User: The target is a carrier domain-containing protein from Xenorhabdus.

Target sequence: MTDPELKNWLIDYLTPYFQRHDIPIGVHVSFDSLGLDSSSRVTLIAQLEKVLQKKLDPILGYEYPTIQSLTEYILQSEQTS

Starting antibody Fv: VH: QVQLQESGPGLVKPSETLSLTCTVSGFSLDVDMLHWVRQAPGKGLEWLGVINPVGPAAYNTPFTSRLTISVDTSKNQFSLKLSSVTAADTAVYYCARSDISGNMHWGQGTLVTVSS VL: EIVLTQSPDFQSVTPKEKVTITCRASQSVSDYLHWYQQKPDQSPKLLIKHASTLASGIPSRFSGSGSGTDFTLTINSLEAEDAATYYCQQTGSPSRTFGQGTKLEIK

In silico complex, binder last:
């Protein structure tokens, strides 16, 4: 799993939210600005669990609320897990 | 082995709604991104939209008022509806899925002709 | 909308020559630029993802470079089966777009 691969997946996943709010794609845009509510963030993390084939704490959608920060956490955790 | 197959009527009358279904076999629709792309005869590729099976869709800007993409995970299908068609909508329509690595898997395409 | 302009539109080439195709974006797409090959009556085939990463199963004679707005696809020793139309695609905006295409023919 590489940084570009995970960022691209997250961009694709969040594209409808970028489009709906008329926000240019950016990896530093907060999930709050994209309009992700609590259920949407839990769903995002659940989909990541399936794609990465590992367990993730749903709180990650709040602790790392941008594509950039979430990607950094996930890639760092792959190195230490 | 994953396969995608487009299906729907090959001929649609102007002003009506074009409806297509993509059926996926060998794979369950729950995580991958699902795309529709079209190509007018002799022309280039045109991206129409993407949908996540559990989330909303995004559409190419010119199509936002006419295009709906939807998923039925229980049937392993996703669909396209394009309203108010004209001859300019005559094209080969492809469905595709992208995986986490960015690899794309394409259907074989289906020609839809808009004609009276 | 991000417009991708490819150059050239058409090129007639001799086998074993080096071929270069360019794609210019109207605004930066970072490295979210991909290259596709399409042969007549076939579905598109991904060649290069993320500007420079070779897709699975693609011969090493294909390579990609660039970042931001200027991108290049290179075929270092053209084979007869490489006669096709090539498209760049950006995924750096919610509205994905393709370039107009570059058709390569064998001379």

Model: Every structure and outcome discussed here comes from prediction rather than measurement.

User: With each chain numbered sequentially, VH A58 in CDR-H2 rests against the target's T15, P16 and Q19. Is binding lower or higher after VH A58G?

Model: Lower, by prediction. The variant has no reliable modelled pose, so its contacts are unknown. Glycine removes the methyl group that meets this helix and makes the backbone more flexible, and either effect could be responsible.

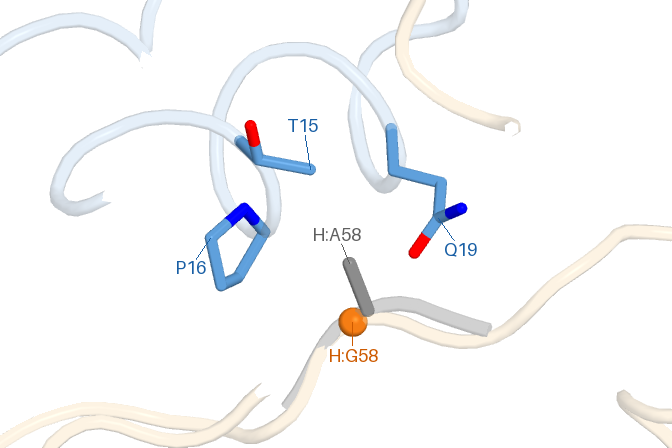
VH A58G beside target T15, P16 and Q19, with the old side chain in gray, the new in orange and target residues in blue. Each close-up shows one of several predicted models, with close polar atoms joined by dashes; the discussion ignores those that don't recur across predictions.

User: VH V54 in CDR-H2 lies against target T43 and Q47. Is the interaction likely to be reinforced by VH V54S?

Model: No, it is predicted to stay much as it is. Serine keeps the contact with Q47 and gives up T43, which suggests that a small polar residue can do most of valine's work here. The starting design remains the running best.

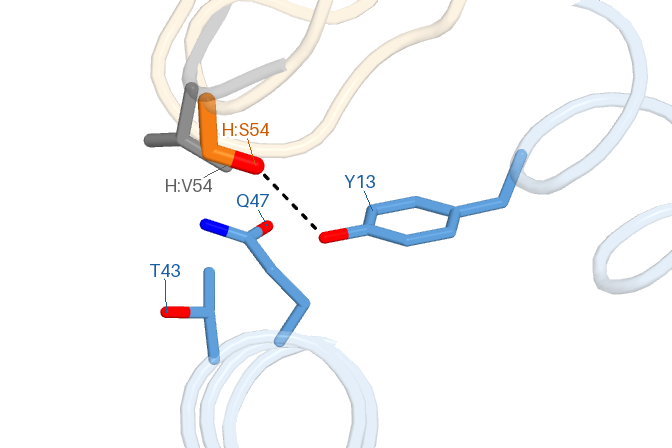
VH V54S with target Y13, T43 and Q47.

User: VL G92 in CDR-L3 only grazes target I25. Does VL G92A disrupt the association?

Model: No, the modelled association is essentially unaffected. Alanine also just brushes I25, so its methyl group seems to fit without adding anything useful. The change is not kept.

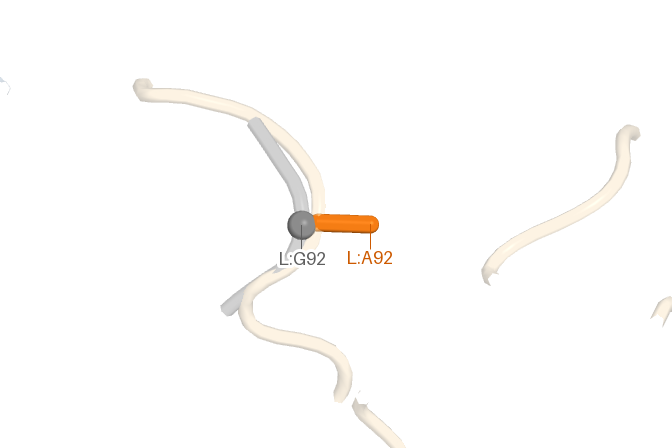
VL G92A, with no target residue near enough to be drawn.

User: VH A57 in CDR-H2 has only glancing contact with target P16 and Q19. Is binding diminished in the VH A57L variant?

Model: Yes, predicted binding is greatly diminished, and no dependable pose emerges. Light contact need not mean spare room: leucine may crowd the target helix or distort its own loop, though neither can be confirmed without a pose.

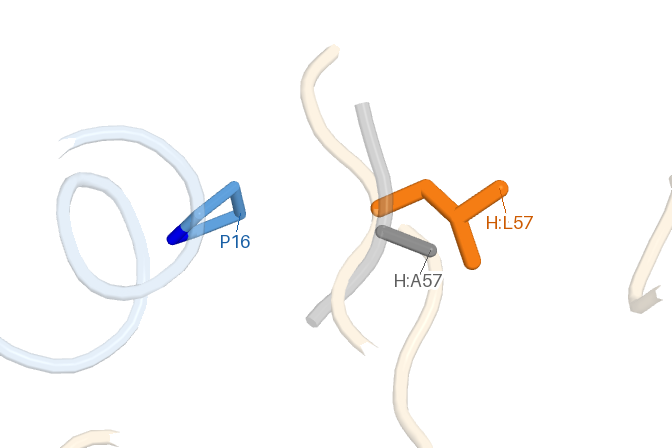
VH A57L next to target P16.

User: VH V31 in CDR-H1 sits against target K50 and V51. Before I put VH V31Y on the order sheet, does it hurt binding?

Model: Yes, binding is expected to suffer badly. The variant cannot be placed on the target with confidence. A plausible reading is that a spot suited to compact valine cannot hold tyrosine's large ring.

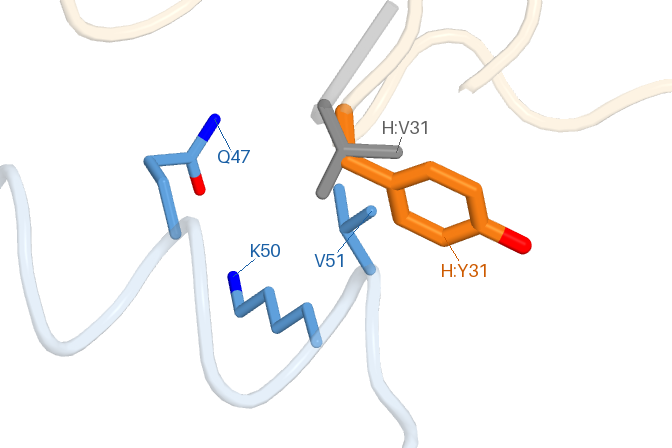
VH V31Y with target Q47, K50 and V51.

User: VH M33 in CDR-H1 contacts target W9, D12 and Y13, while VH S101 in CDR-H3 hardly reaches target E5. Rank VH M33F plus VH S101R against the running best: which binds more strongly?

Model: The variant is predicted to be stronger, and it becomes the running best. VH F33 meets the same residues as methionine, while VH R101 lies along target E5 and forms a salt bridge with it. A rigid ring probably suits the aromatic W9 and Y13, and arginine has the reach and charge to pair with glutamate. Because the changes arrive together, neither can be given the credit alone.

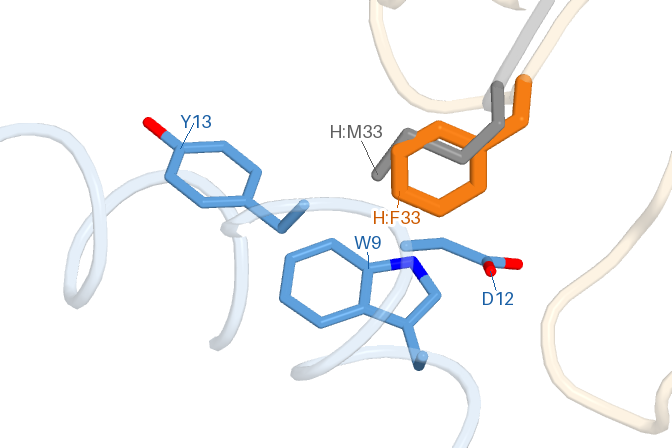
VH M33F with target W9, D12 and Y13.

User: Back at VL G92, on the fringe of target I25, is binding lower or higher after VL G92E?

Model: Predicted binding is lower. Glutamate still scarcely meets I25, and a new salt bridge between VL K49 and target E5 does not rescue the variant. Since alanine is tolerated, the added size or charge may be the problem.

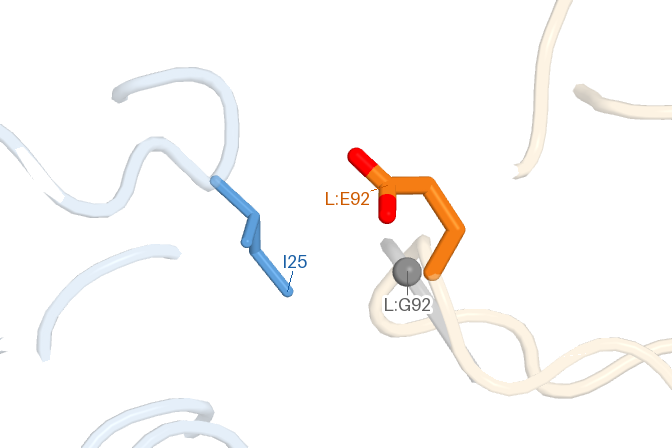
VL G92E near target I25.

User: VH F33 now covers target W9, D12 and Y13, and VH I100 in CDR-H3 touches target M1, W9 and V51. Is the interaction likely to be reinforced by VH F33V with VH I100N?

Model: No, it is predicted to be undermined. VH V33 retains only D12, and VH N100 retains M1 and V51. Contacts appear elsewhere, including hydrogen bonds from the VH V31 backbone to target W9 and from VH N52 to the backbone of target Y13. The likely cost is lost nonpolar packing around W9 and Y13, although the share due to each change is unknown.

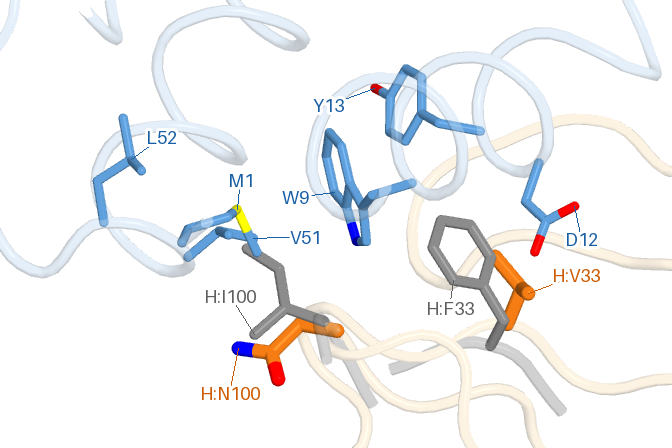
VH F33V and VH I100N among target M1, W9, D12, Y13 and V51.

User: In the running best, VH N52 in CDR-H2 skims target Y13 and Q47, and VH V54 presses on Y13, T43 and Q47. Does VH N52Q with VH V54N disrupt the association?

Model: Yes, the computed association is weaker. VH Q52 settles against Y13, but VH N54 keeps only a faint contact with Q47. The lost packing may matter, yet serine is tolerated at VH 54, so the longer side chain at VH 52 could also be responsible.

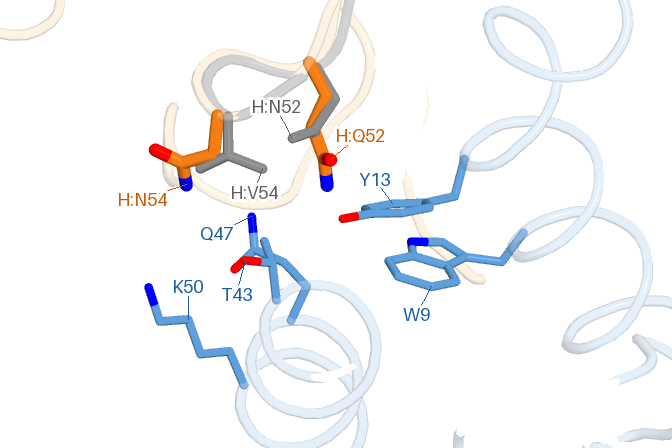
VH N52Q and VH V54N with target W9, Y13, T43, Q47 and K50.

User: VH P56 in CDR-H2 leans on target P16. Is binding diminished in the VH P56L variant?

Model: No, predicted binding is greatly enhanced, and this variant becomes the running best. Leucine contacts both P16 and Y17 on the target. VH N52 also gains a hydrogen bond to the backbone of target Y13, while the VH D30 backbone loses its bond to target Q47. Leucine probably covers this nonpolar patch more fully, and removing proline's constraint may let the loop settle better.

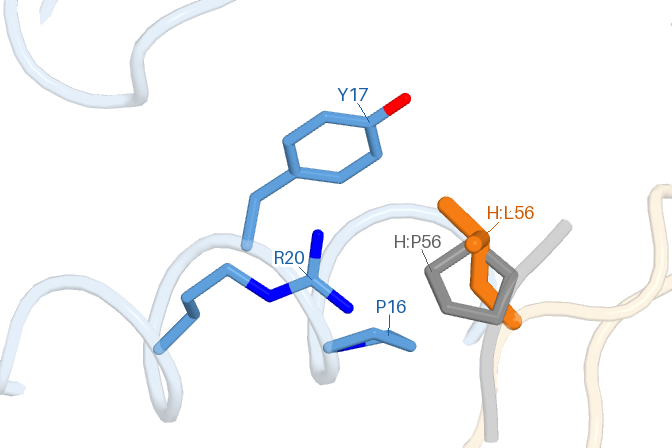
VH P56L with target P16, Y17 and R20.

User: VL P94 in CDR-L3 nestles against target F18, Q19 and I25. Before I order VL P94A, does it hurt binding?

Model: No, it is predicted to be essentially neutral. Alanine only brushes target T15, Q19 and I25. Meanwhile VL Y32 picks up target N8, VL H50 meets target E5, and VL T91 hydrogen-bonds to N8. These gains may offset the lost packing. The running best keeps proline.

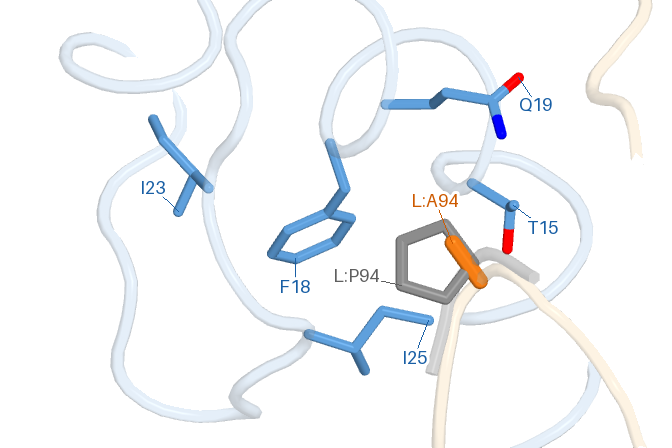
VL P94A with target T15, F18, Q19, I23 and I25.

User: VH V54 now touches target Y13 and Q47. Rank VH V54W against the running best: which binds more strongly?

Model: The running best, by a wide predicted margin. Tryptophan contacts T43 and Q47 but leaves Y13. Given that little serine is acceptable in the starting design, the large indole ring is probably too bulky for the loop to sit well.

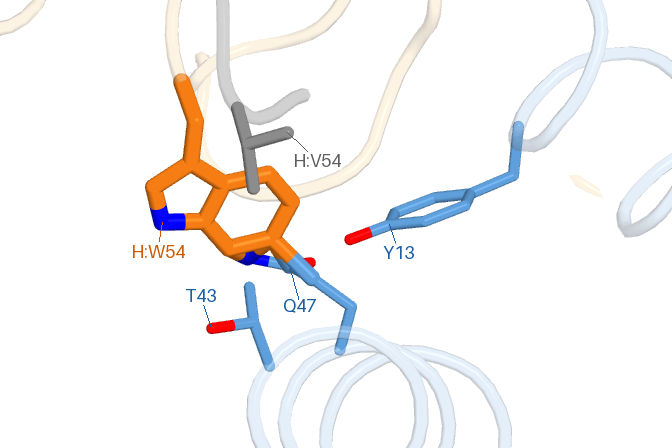
VH V54W beside target Y13, T43 and Q47.

User: VH S98 in CDR-H3 makes marginal contact with target D12. Is binding lower or higher after VH S98R?

Model: Neither; the prediction is essentially the same, so serine stays. Arginine reaches D12 and forms a salt bridge, and VH A58 gains contact with target Q19. However, VH I100 loses target M1 and V51, and VH R101 loses its packing against target E5. The new charge pair seems to come at the expense of its neighbours in the loop.

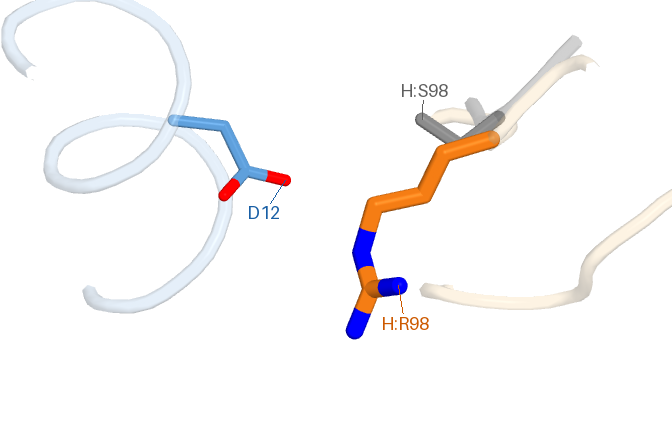
VH S98R next to target D12.

User: VH N52 hydrogen-bonds to the backbone of target Y13. VL R96 in CDR-L3 forms a salt bridge with target D12 and both touches and hydrogen-bonds to T15. Is the interaction likely to be reinforced by VH N52P with VL R96S?

Model: No, it is predicted to be severely undermined. VH P52 rests on Y13 without the hydrogen bond, and VL S96 has no consistent target contact. VH V54 also loses Y13, while VL P94 loses target F18 and gains a backbone hydrogen bond to Q19. Removing polar anchors from both chains likely explains the drop, but this variant cannot separate their contributions.

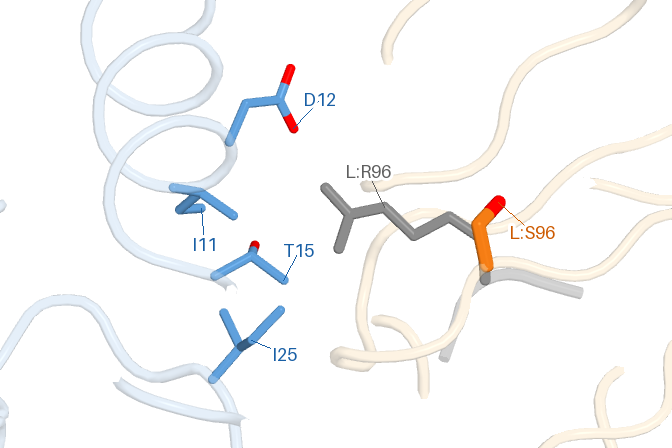
VL R96S with target I11, D12, T15 and I25.

User: Starting again from VH N52 and its bond to the target's Y13 backbone, does VH N52L alone disrupt the association?

Model: Yes, the modelled association is weakened. Leucine lies against target Y13 and P16, but its side chain cannot hydrogen-bond. VH V54 loses Y13 and VL P94 loses target F18 and Q19, although VL Y32 and VL H50 gain contacts further along the target helix. Asparagine's short polar side chain may help position the binder, which would fit the setbacks in the variants carrying glutamine or proline here.

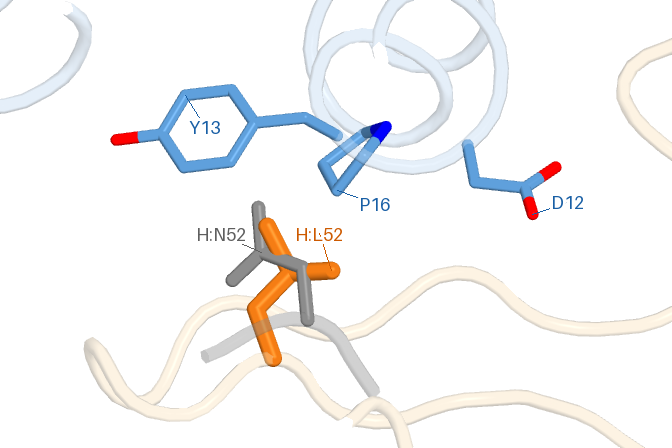
VH N52L with target D12, Y13 and P16.

User: VH I100 sits among target M1, W9 and V51. Is binding diminished in the VH I100V variant?

Model: No, it is predicted to be enhanced, making this the running best. Valine keeps W9 and V51 and lets go of M1. It remains a nonpolar partner for a nonpolar patch, but the contacts do not explain the improvement.

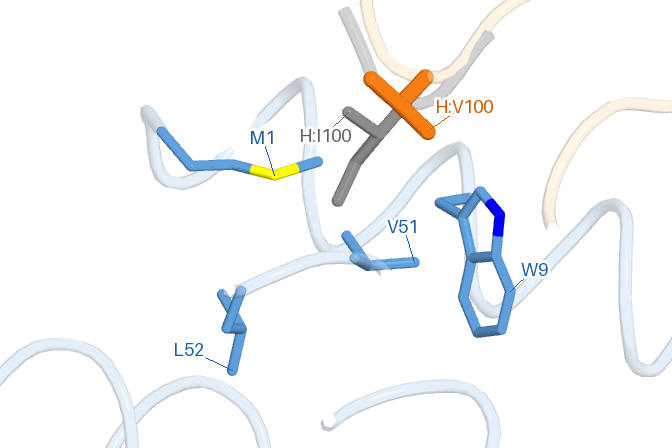
VH I100V with target M1, W9, V51 and L52.

User: With VH V100 against target W9 and V51, would putting VH V100W on the order sheet hurt binding?

Model: No, the expected effect is essentially neutral, and valine stays. Tryptophan spreads across target M1, E5, W9 and V51, but VH R101 loses its salt bridge to E5. There appears to be room for a large ring, with the broader packing perhaps cancelled by the lost charge pair.

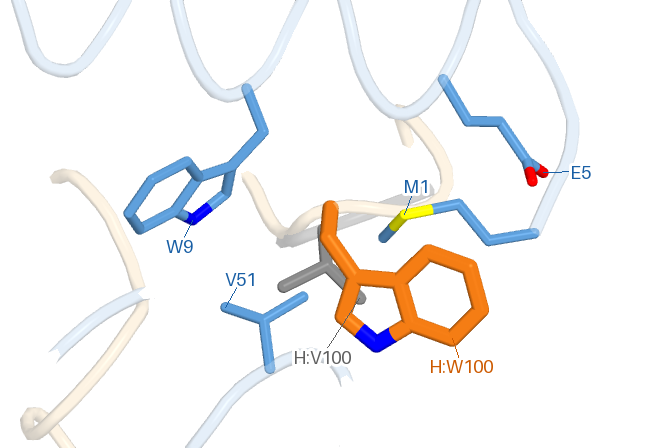
VH V100W among target M1, E5, W9 and V51.

User: VL G92 still only skims target I25. How does VL G92Y rank against the running best?

Model: The running best is predicted to bind more strongly. Tyrosine makes no firmer contact with I25, and nearby VL P94 loses target F18. Taken with alanine and glutamate, this suggests that larger side chains here unsettle CDR-L3 without finding a partner.

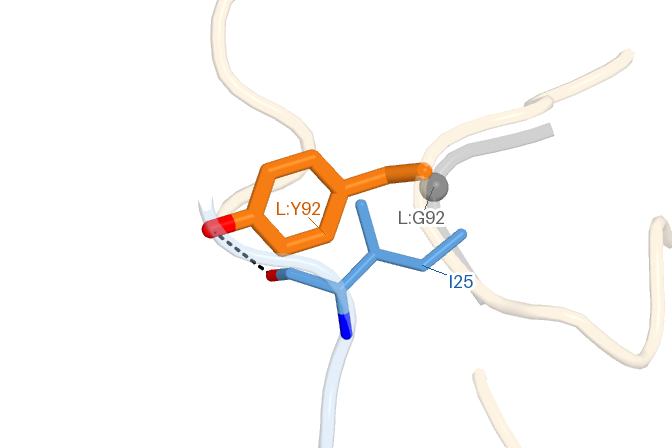
VL G92Y near target I25.

User: Which design is best overall, and what does this target want from a binder?

Model: The best design carries VH M33F, P56L, I100V and S101R, with VL unchanged. It is predicted to bind far better than the starting design, and its interface is modelled with confidence.

Final design: VH: QVQLQESGPGLVKPSETLSLTCTVSGFSLDVDFLHWVRQAPGKGLEWLGVINPVGLAAYNTPFTSRLTISVDTSKNQFSLKLSSVTAADTAVYYCARSDVRGNMHWGQGTLVTVSS VL: EIVLTQSPDFQSVTPKEKVTITCRASQSVSDYLHWYQQKPDQSPKLLIKHASTLASGIPSRFSGSGSGTDFTLTINSLEAEDAATYYCQQTGSPSRTFGQGTKLEIK

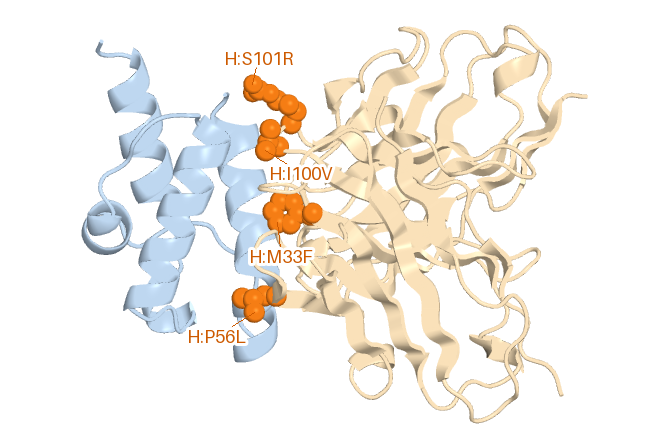
The whole final complex, with the target in pale blue, the binder in pale orange and side chains that differ from the start as orange spheres.

The predictions favor well-fitted nonpolar side chains along the target's helices. The clearest case is leucine at VH 56, against target P16 and Y17. Valine at VH 100 suits target W9 and V51, with tryptophan doing about as well. Phenylalanine at VH 33, over target W9, D12 and Y13, is favored in combination with arginine at VH 101, which pairs with target E5.

They also favor keeping the polar contacts around that packing: asparagine at VH 52 for the target's Y13 backbone and, probably, arginine at VL 96 for target D12 and T15, though that arginine is never changed alone. The VH Y59 backbone holds target Q19, VL H50 meets N8 and VL Y32 meets I11, but no variant tests these positions. VL P94 covers target F18, Q19 and I25, yet alanine serves about equally well.

The predictions argue against bulky replacements at VH 31, 54 and 57, glycine at VH 58, and glutamate or tyrosine at VL 92. Compact side chains suit those VH positions, and glycine or alanine suits VL 92. An added salt bridge or a larger ring may bring no predicted gain when neighbouring residues lose their own contacts.